A glutamate on one strand of the target, a head decoration protein, stands out at this site: in the starting nanobody, an arginine pair, a tyrosine and a leucine all gather around it.

Target sequence: MPVMTEPVHAGEFIVSEGNNSISRELVELAADLTLLPGTILGKNTSTDVYGPLDPAADTGLQMAAGVLWDHVTTDATGGEGVIIARLAEVDQELLVWPEGITDEQKTTAVSELTSLDIILRTGEQG

Starting nanobody: DVQLQASGGGSVQAGGSLRLSCVASQNISSFDPMGWYRQVPGSQRERVALILDDQTRYAGSVEGRFTISRDNAKNSIYLQMNNLKPEDSAVYYCRAHSGRDYWGQGTQVTVSS

Structure prediction before any mutation:
Amino acid sequence: MPVMTEPVHAGEFIVSEGNNSISRELVELAADLTLLPGTILGKNTSTDVYGPLDPAADTGLQMAAGVLWDHVTTDATGGEGVIIARLAEVDQELLVWPEGITDEQKTTAVSELTSLDIILRTGEQG
Amino acid sequence: DVQLQASGGGSVQAGGSLRLSCVASQNISSFDPMGWYRQVPGSQRERVALILDDQTRYAGSVEGRFTISRDNAKNSIYLQMNNLKPEDSAVYYCRAHSGRDYWGQGTQVTVSS
């Protein structure tokens, strides 16, 4: 049974972001999710619906496309969420990765986030 | 924790306008997102409009007629409803998300032909 915790608040993973909410995007989220702030997300390229990064997918969800801003729960019809989509620095230690991701897959996802100008930091930002 | 109070509903004839207001009990700048939903008895609640700072989304049935706006200094969001139609009649609810969903108690909009 997974341990449900509430220590991570909305945006705690953000070190810095662009002005005037340029970094944040309203998106549609897949059905039946319960996700934490800092979750790495991919986007289904056929539907434009976001969901947890899935390195084994071939729908587009295998490519990192953003980082979830706040806790979200979606029902069977899906829901709405806010992501960090661009122009931000994030604390890499506060990101939530898919279970079983390999170091190589994580490196690929970091490169994909970097291409969106989402820069992972080690938490030494003062 | 968060309390939302929606107001501004009422009865109007088709073609008329109403402005709904939703006041939150705390600073709304950290909510993601806020919005308006509506429900006719016996139907599912439907999304009408969402706002995140200056980003907005609308249901297709209201696009061009409704405008959502936000005033962080007043901890409020608004829904300007123009060119109202009988099918817009519903109870309108505001929603704010911060860790979980918070819902207002609703305000009735009735559009007569």

That glutamate is the target's Glu80, and its neighbours in the site include Leu26, Val82 and a loop carrying Asp70 and His71. Nanobody positions are numbered straight along the chain, not by an antibody scheme. All structures and binding changes here are computed, with nothing measured in the lab. Each variant makes one substitution in the parent, the best design so far.

Were the binder to carry Leu50Ser, how would it fare against the starting design?

Result: Far better, by prediction, and it becomes the parent. In CDR2, Leu50 lies against the target's Glu80, whereas serine hydrogen-bonds to it. The binder's Arg57 takes over a salt bridge to Glu80 from Arg47, and its Leu52 loses contact with the target's Arg24. A small hydroxyl group probably suits the carboxylate better than a bulky hydrocarbon.

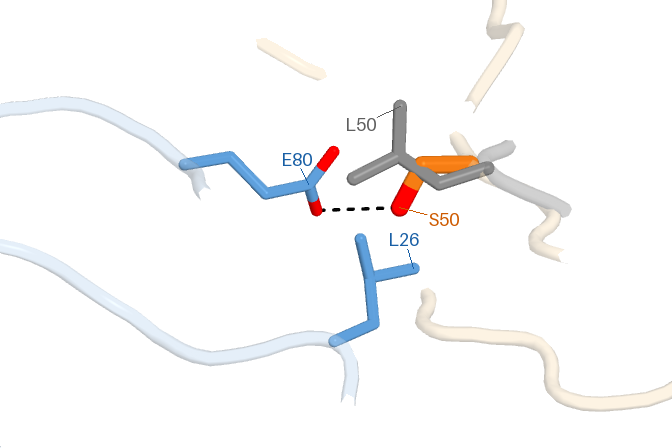
Leu50Ser beside the target's Leu26 and Glu80, with the old side chain gray, the new one orange and target residues blue. Only one of the repeated predictions is pictured each time, with dashes for its possible hydrogen bonds; the description keeps to bonds found in a majority of the models.

Could you tell me whether Ser50Asn improves the predicted affinity?

Result: No, it drops sharply, so Ser50 stays. Asparagine still hydrogen-bonds to the target's Glu80 and also presses against it. Polarity alone is evidently not enough, and the larger amide may crowd the glutamate.

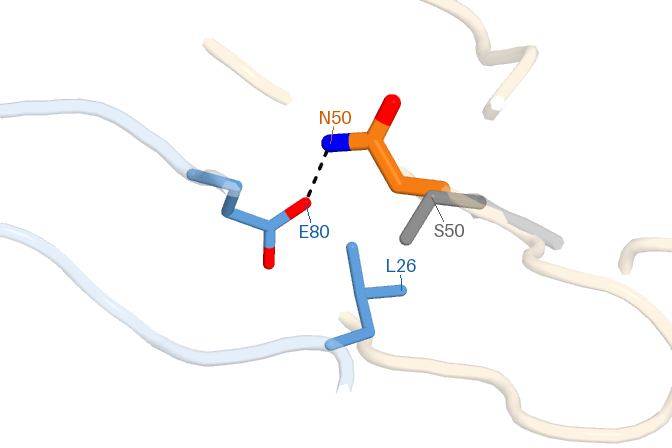
Ser50Asn with the target's Leu26 and Glu80.

Does Gly99Asn improve or worsen binding in the model?

Result: It worsens predicted binding greatly and is set aside. The backbone of Gly99, in CDR3, hydrogen-bonds to the target's Asp70, while asparagine makes no lasting contact. The binder's Asp32 moves away from the like charge of Asp70, but that relief apparently cannot pay for the lost bond.

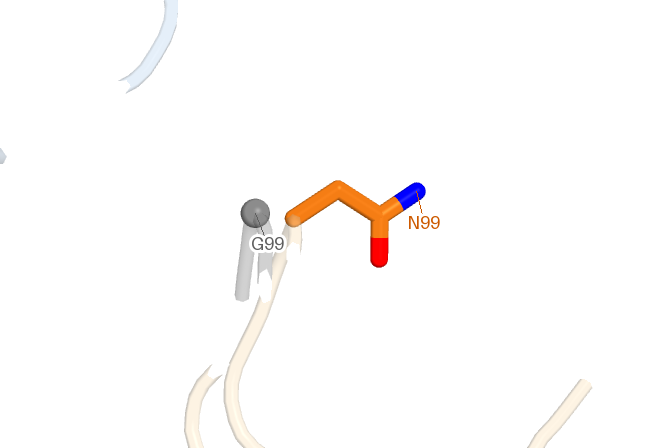
Gly99Asn, with the old binder laid onto the new pose and no target residue near enough to draw.

Does Phe31Ser do anything to predicted binding?

Result: Yes, it is expected to weaken it a great deal, and Phe31 is kept. This CDR1 ring rests on the target's Asn20, Ser21 and Arg24; serine offers only a backbone hydrogen bond to Arg24. The binder's Leu52 regains contact with Arg24, but its Arg57 loses the salt bridge to Glu80. Giving up the ring's broad surface is the likely cost.

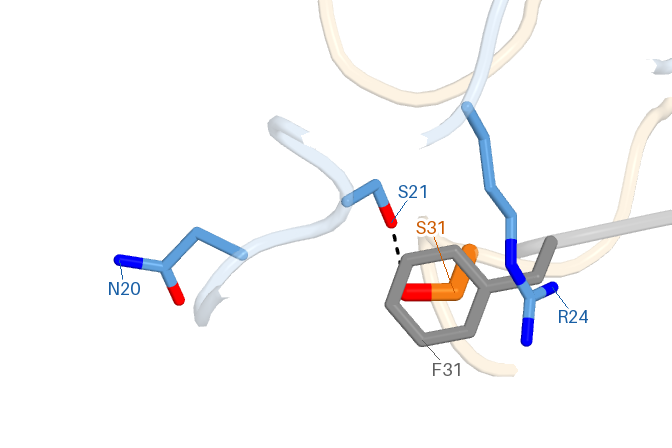
Phe31Ser with the target's Asn20, Ser21 and Arg24.

Is the Ile51Phe variant predicted to bind the target worse?

Result: Yes, much worse, and the parent stands. Ile51, in CDR2, only grazes the target's Leu26, and with phenylalanine the model cannot place the binder reliably. There are no new contacts to interpret, though a large ring might disturb the nanobody's own packing beneath CDR2.

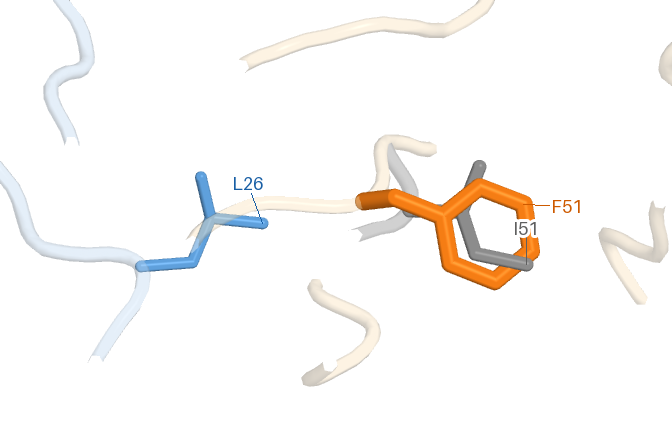
Ile51Phe laid onto the earlier design's pose, with the target's Leu26.

I'm worried Leu52Ile might wreck binding. Should I be?

Result: Somewhat: binding is predicted to worsen, so Leu52 stays. This CDR2 leucine sits on the target's Leu26 and Val82. Isoleucine keeps both and adds Arg24 and Glu25, while the binder's Asp32 leaves the target's Asp70 for a salt bridge with Arg24. These changes look favorable and do not explain the decline.

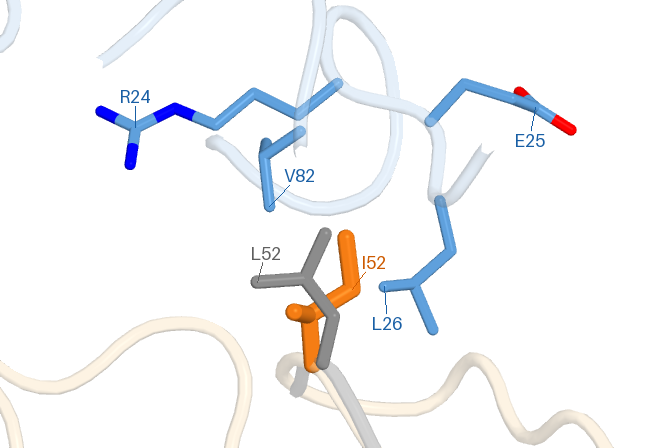
Leu52Ile with the target's Arg24, Glu25, Leu26 and Val82.

With Ser50Thr, how would the binder fare relative to the parent?

Result: Likely worse, and serine is retained. Threonine keeps the hydrogen bond to the target's Glu80 but also leans on it, as the binder's Arg47 and Arg57 now do too. Leucine, asparagine and threonine at position 50 all press on Glu80 and all trail serine, which suggests that space here is tight.

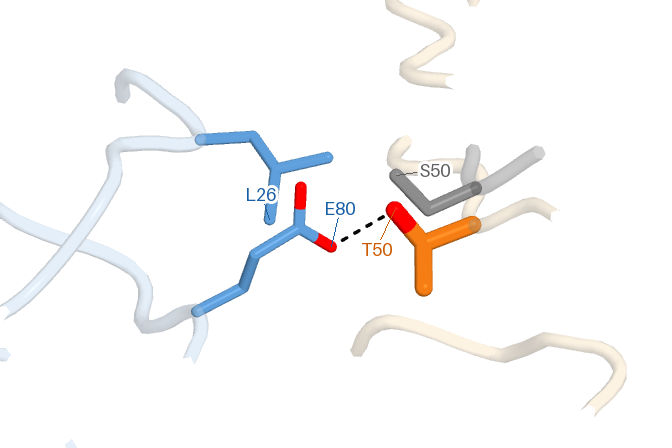
Ser50Thr with the target's Leu26 and Glu80.

Would you tell me whether Pro33Phe raises the computed affinity?

Result: Yes, it rises, and this variant becomes the parent. Pro33, in CDR1, touches the target's Leu26 and Val82; phenylalanine covers both and reaches Glu80. The binder's Arg47 recovers its salt bridge to Glu80, and its Asp32 settles against the target's Asp70. The larger ring probably fills this hydrophobic patch more completely.

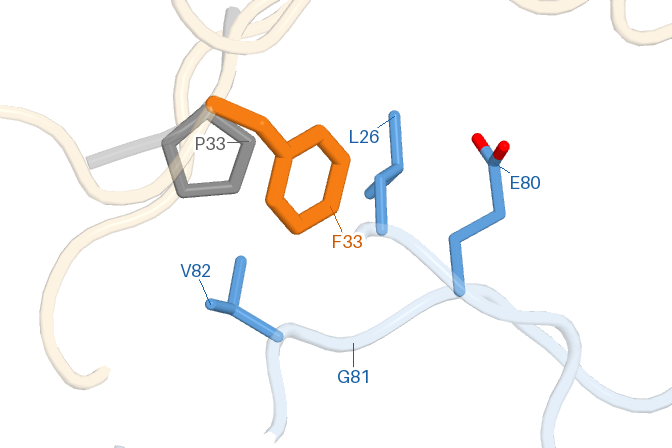
Pro33Phe with the target's Leu26, Glu80, Gly81 and Val82.

Is Arg95Lys expected to improve or worsen binding?

Result: It improves predicted binding and is carried forward with Ser50 and Phe33. Arg95, in CDR3, forms a salt bridge with the target's Glu80 in the starting design but hardly reaches it in the parent. Lysine keeps the positive charge and has no persistent target contact, so the contacts leave the gain unexplained.

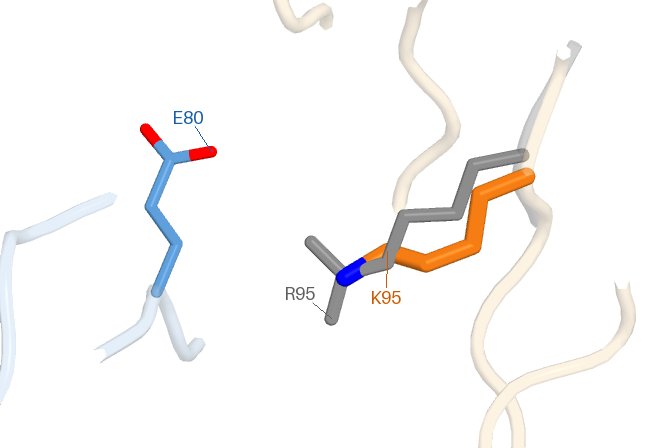
Arg95Lys with the target's Glu80.

Does Arg57Phe change binding at all?

Result: Yes, it is predicted to weaken it, and Arg57 stays. This CDR2 arginine lies along the target's Leu26 and forms salt bridges with Glu28 and Glu80, whereas phenylalanine just brushes Glu28. The binder's framework picks up contacts, Tyr37 with Glu80, Gln44 with Thr77 and Arg47 with Glu28, but these seem a poor exchange for the charge pairing.

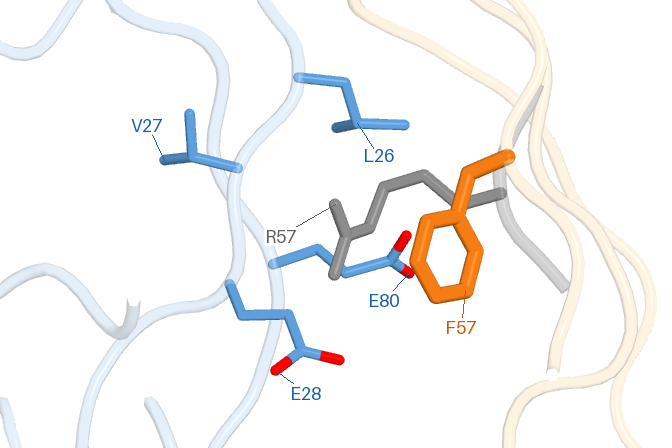
Arg57Phe with the target's Leu26, Val27, Glu28 and Glu80.

Is the Gly99Ser variant going to bind worse?

Result: No, about equally by prediction, and the parent is unchanged. Serine preserves the backbone hydrogen bond to the target's Asp70 and adds another through its hydroxyl. The position can therefore take a side chain, although the extra bond brings no evident benefit.

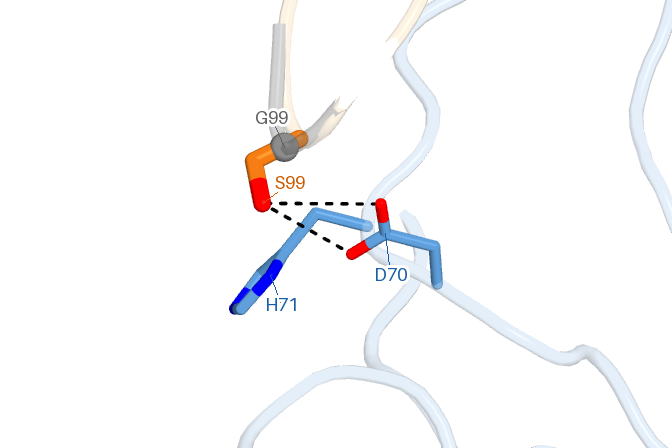
Gly99Ser with the target's Asp70 and His71.

Should I worry that His97Arg might spoil binding?

Result: Yes, binding is predicted to worsen, so His97 remains. This CDR3 histidine rests on the target's Asp70 and hydrogen-bonds to the backbone of His71. Arginine keeps that bond, adds another to His71 and forms a salt bridge with Asp70, while the binder's Arg47 gains one with Glu28. However, the binder's Asp32 comes off the target's Trp69 and Asp70, and its Phe33 off Val82. The longer side chain may win polar contacts at the expense of CDR1's close fit.

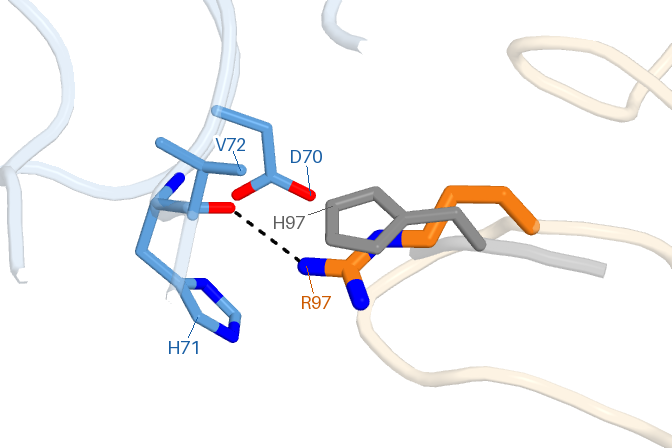
His97Arg with the target's Asp70, His71 and Val72.

Were the binder to carry Leu52Asp, how would it compare with the parent?

Result: Likely far worse, and it is not kept. In this parent, Leu52 nestles against the target's Arg24, Leu26 and Val82; aspartate only skims Glu25, Leu26 and Val82. The binder's Asp53 loses its hydrogen bond to the target's Ser21, and its Gln55 loses one to the Leu26 backbone, though its Tyr37 gains one to Glu80. A carboxylate probably fits this greasy patch badly and loosens the rest of CDR2.

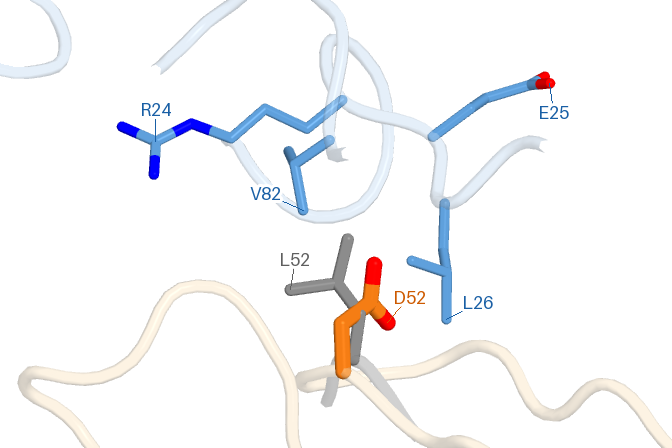
Leu52Asp with the target's Arg24, Glu25, Leu26 and Val82.

Could you say whether Gly99Thr improves the modelled affinity?

Result: No, it holds steady, and glycine stays. Threonine keeps the backbone hydrogen bond to the target's Asp70 and adds contact with His71. Glycine, serine and threonine all make that bond and fare alike, while asparagine loses it, so the bond seems to matter more than side-chain size.

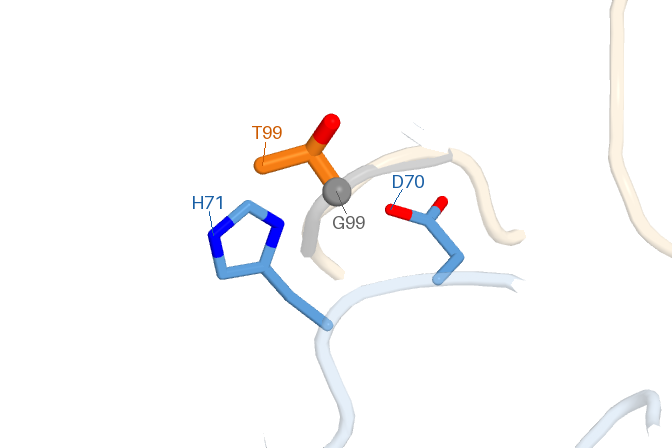
Gly99Thr with the target's Asp70 and His71.

Does His97Leu help or harm binding to the target?

Result: It does considerable harm to predicted binding and is dropped. Leucine gives up histidine's contacts with the target's Asp70 and His71, touching Gly81 instead, and the binder shifts its pose. Its Ser50 loses the hydrogen bond to Glu80, and its Gln55 loses both bonds to the target's backbone. New contacts from the binder's Tyr37 to Glu80 and Arg47 to Leu26 do not compensate. The compact, polar histidine appears to help hold the whole interface in register.

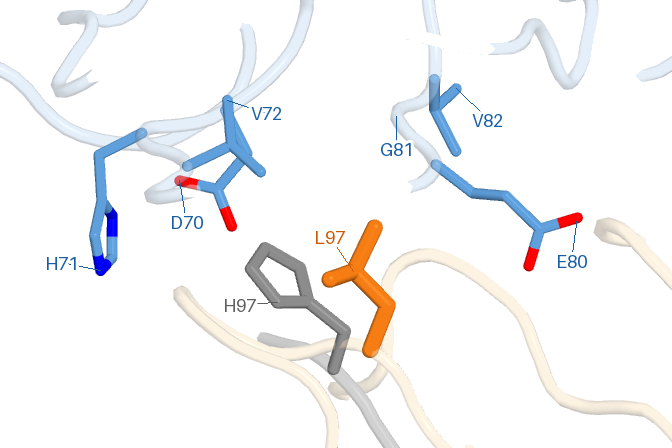
His97Leu with the target's Asp70, His71, Val72, Glu80, Gly81 and Val82.

Does Arg57Ile have any effect on binding?

Result: Yes, it weakens predicted binding, and the arginine is retained. Isoleucine lies against the target's Leu26, Val27 and Glu28 but cannot form either salt bridge. The binder's Tyr37 and Ser50 gain contacts with Glu80, while its Leu52 loses Arg24. Both uncharged replacements fall short, pointing to a need for positive charge between the two glutamates.

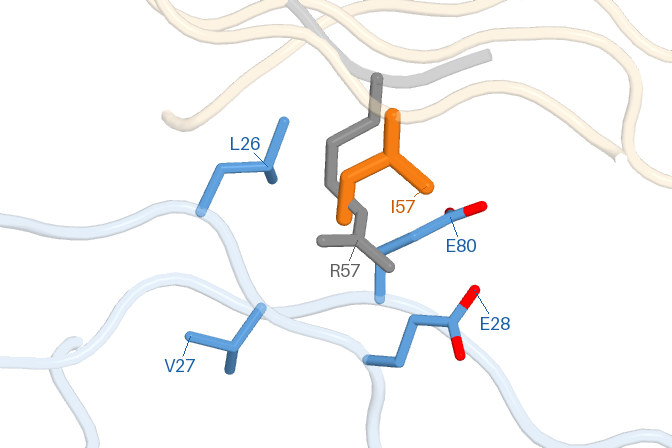
Arg57Ile with the target's Leu26, Val27, Glu28 and Glu80.

Is the Gln55Val variant expected to bind worse?

Result: Yes, far worse by prediction, so Gln55 stays. This CDR2 glutamine hydrogen-bonds to the backbone of the target's Arg24 and Leu26 and lies against Glu25. Valine holds none of these contacts, and a new bond from the binder's Tyr37 to Glu80 does not make up for them. The strand's exposed backbone presumably needs a polar side chain long enough to reach it.

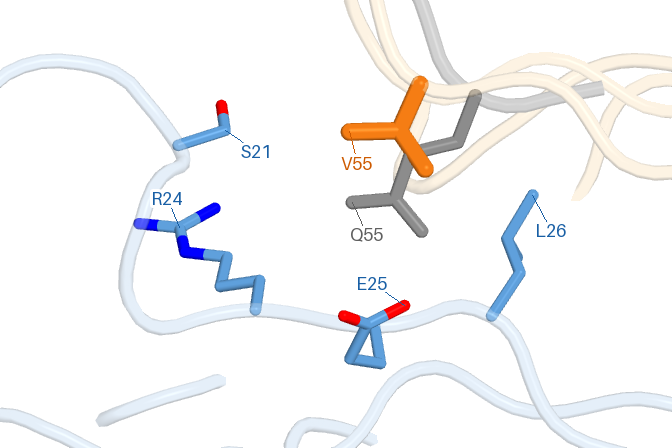
Gln55Val with the target's Ser21, Arg24, Glu25 and Leu26.

I'm worried Tyr102Phe might wreck binding. Is there reason to be?

Result: No, it seems to leave predicted binding alone, and the parent stands. Neither ring at this CDR3 position keeps a steady hold on the target, so removing the hydroxyl probably matters little.

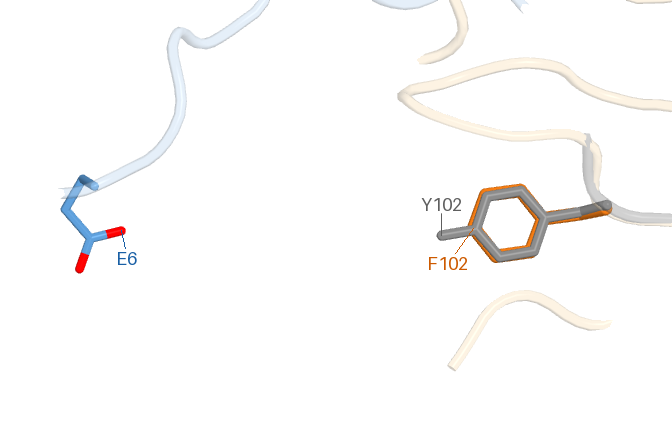
Tyr102Phe with the target's Glu6.

The best design overall is Pro33Phe/Leu50Ser/Arg95Lys. It is predicted to bind far better than the starting nanobody, and its interface is modelled with confidence.

Final nanobody: DVQLQASGGGSVQAGGSLRLSCVASQNISSFDFMGWYRQVPGSQRERVASILDDQTRYAGSVEGRFTISRDNAKNSIYLQMNNLKPEDSAVYYCKAHSGRDYWGQGTQVTVSS

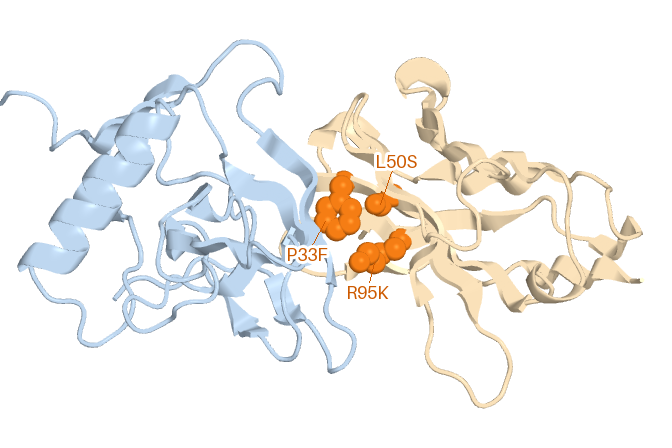
The final complex, with the target pale blue, the binder pale orange and side chains that differ from the start as orange spheres.

What does this target want from a binder?

Around the target's Glu80, the predictions favor a very small hydrogen-bonding side chain at binder position 50, with Arg47 and Arg57 supplying positive charge and Arg57 also reaching Glu28. Over the target's Leu26 and Val82 they favor hydrophobic cover from Phe33 and Leu52, with Phe31 and Ile51 left in place. Along the target's strand from Arg24 to Leu26, they favor Gln55 bonding to the backbone. At the target's Asp70 and His71, they favor His97 and a backbone hydrogen bond from position 99, where glycine, serine and threonine all serve. Lysine is preferred to arginine at 95, for reasons the contacts do not reveal.

The predictions argue against anything larger than serine at 50, a bulky ring at 51, an acid at 52, hydrophobic replacements at 55, 57 or 97, and asparagine at 99. They also warn against trusting added contacts: Leu52Ile and His97Arg both gain some, yet both are predicted to bind worse.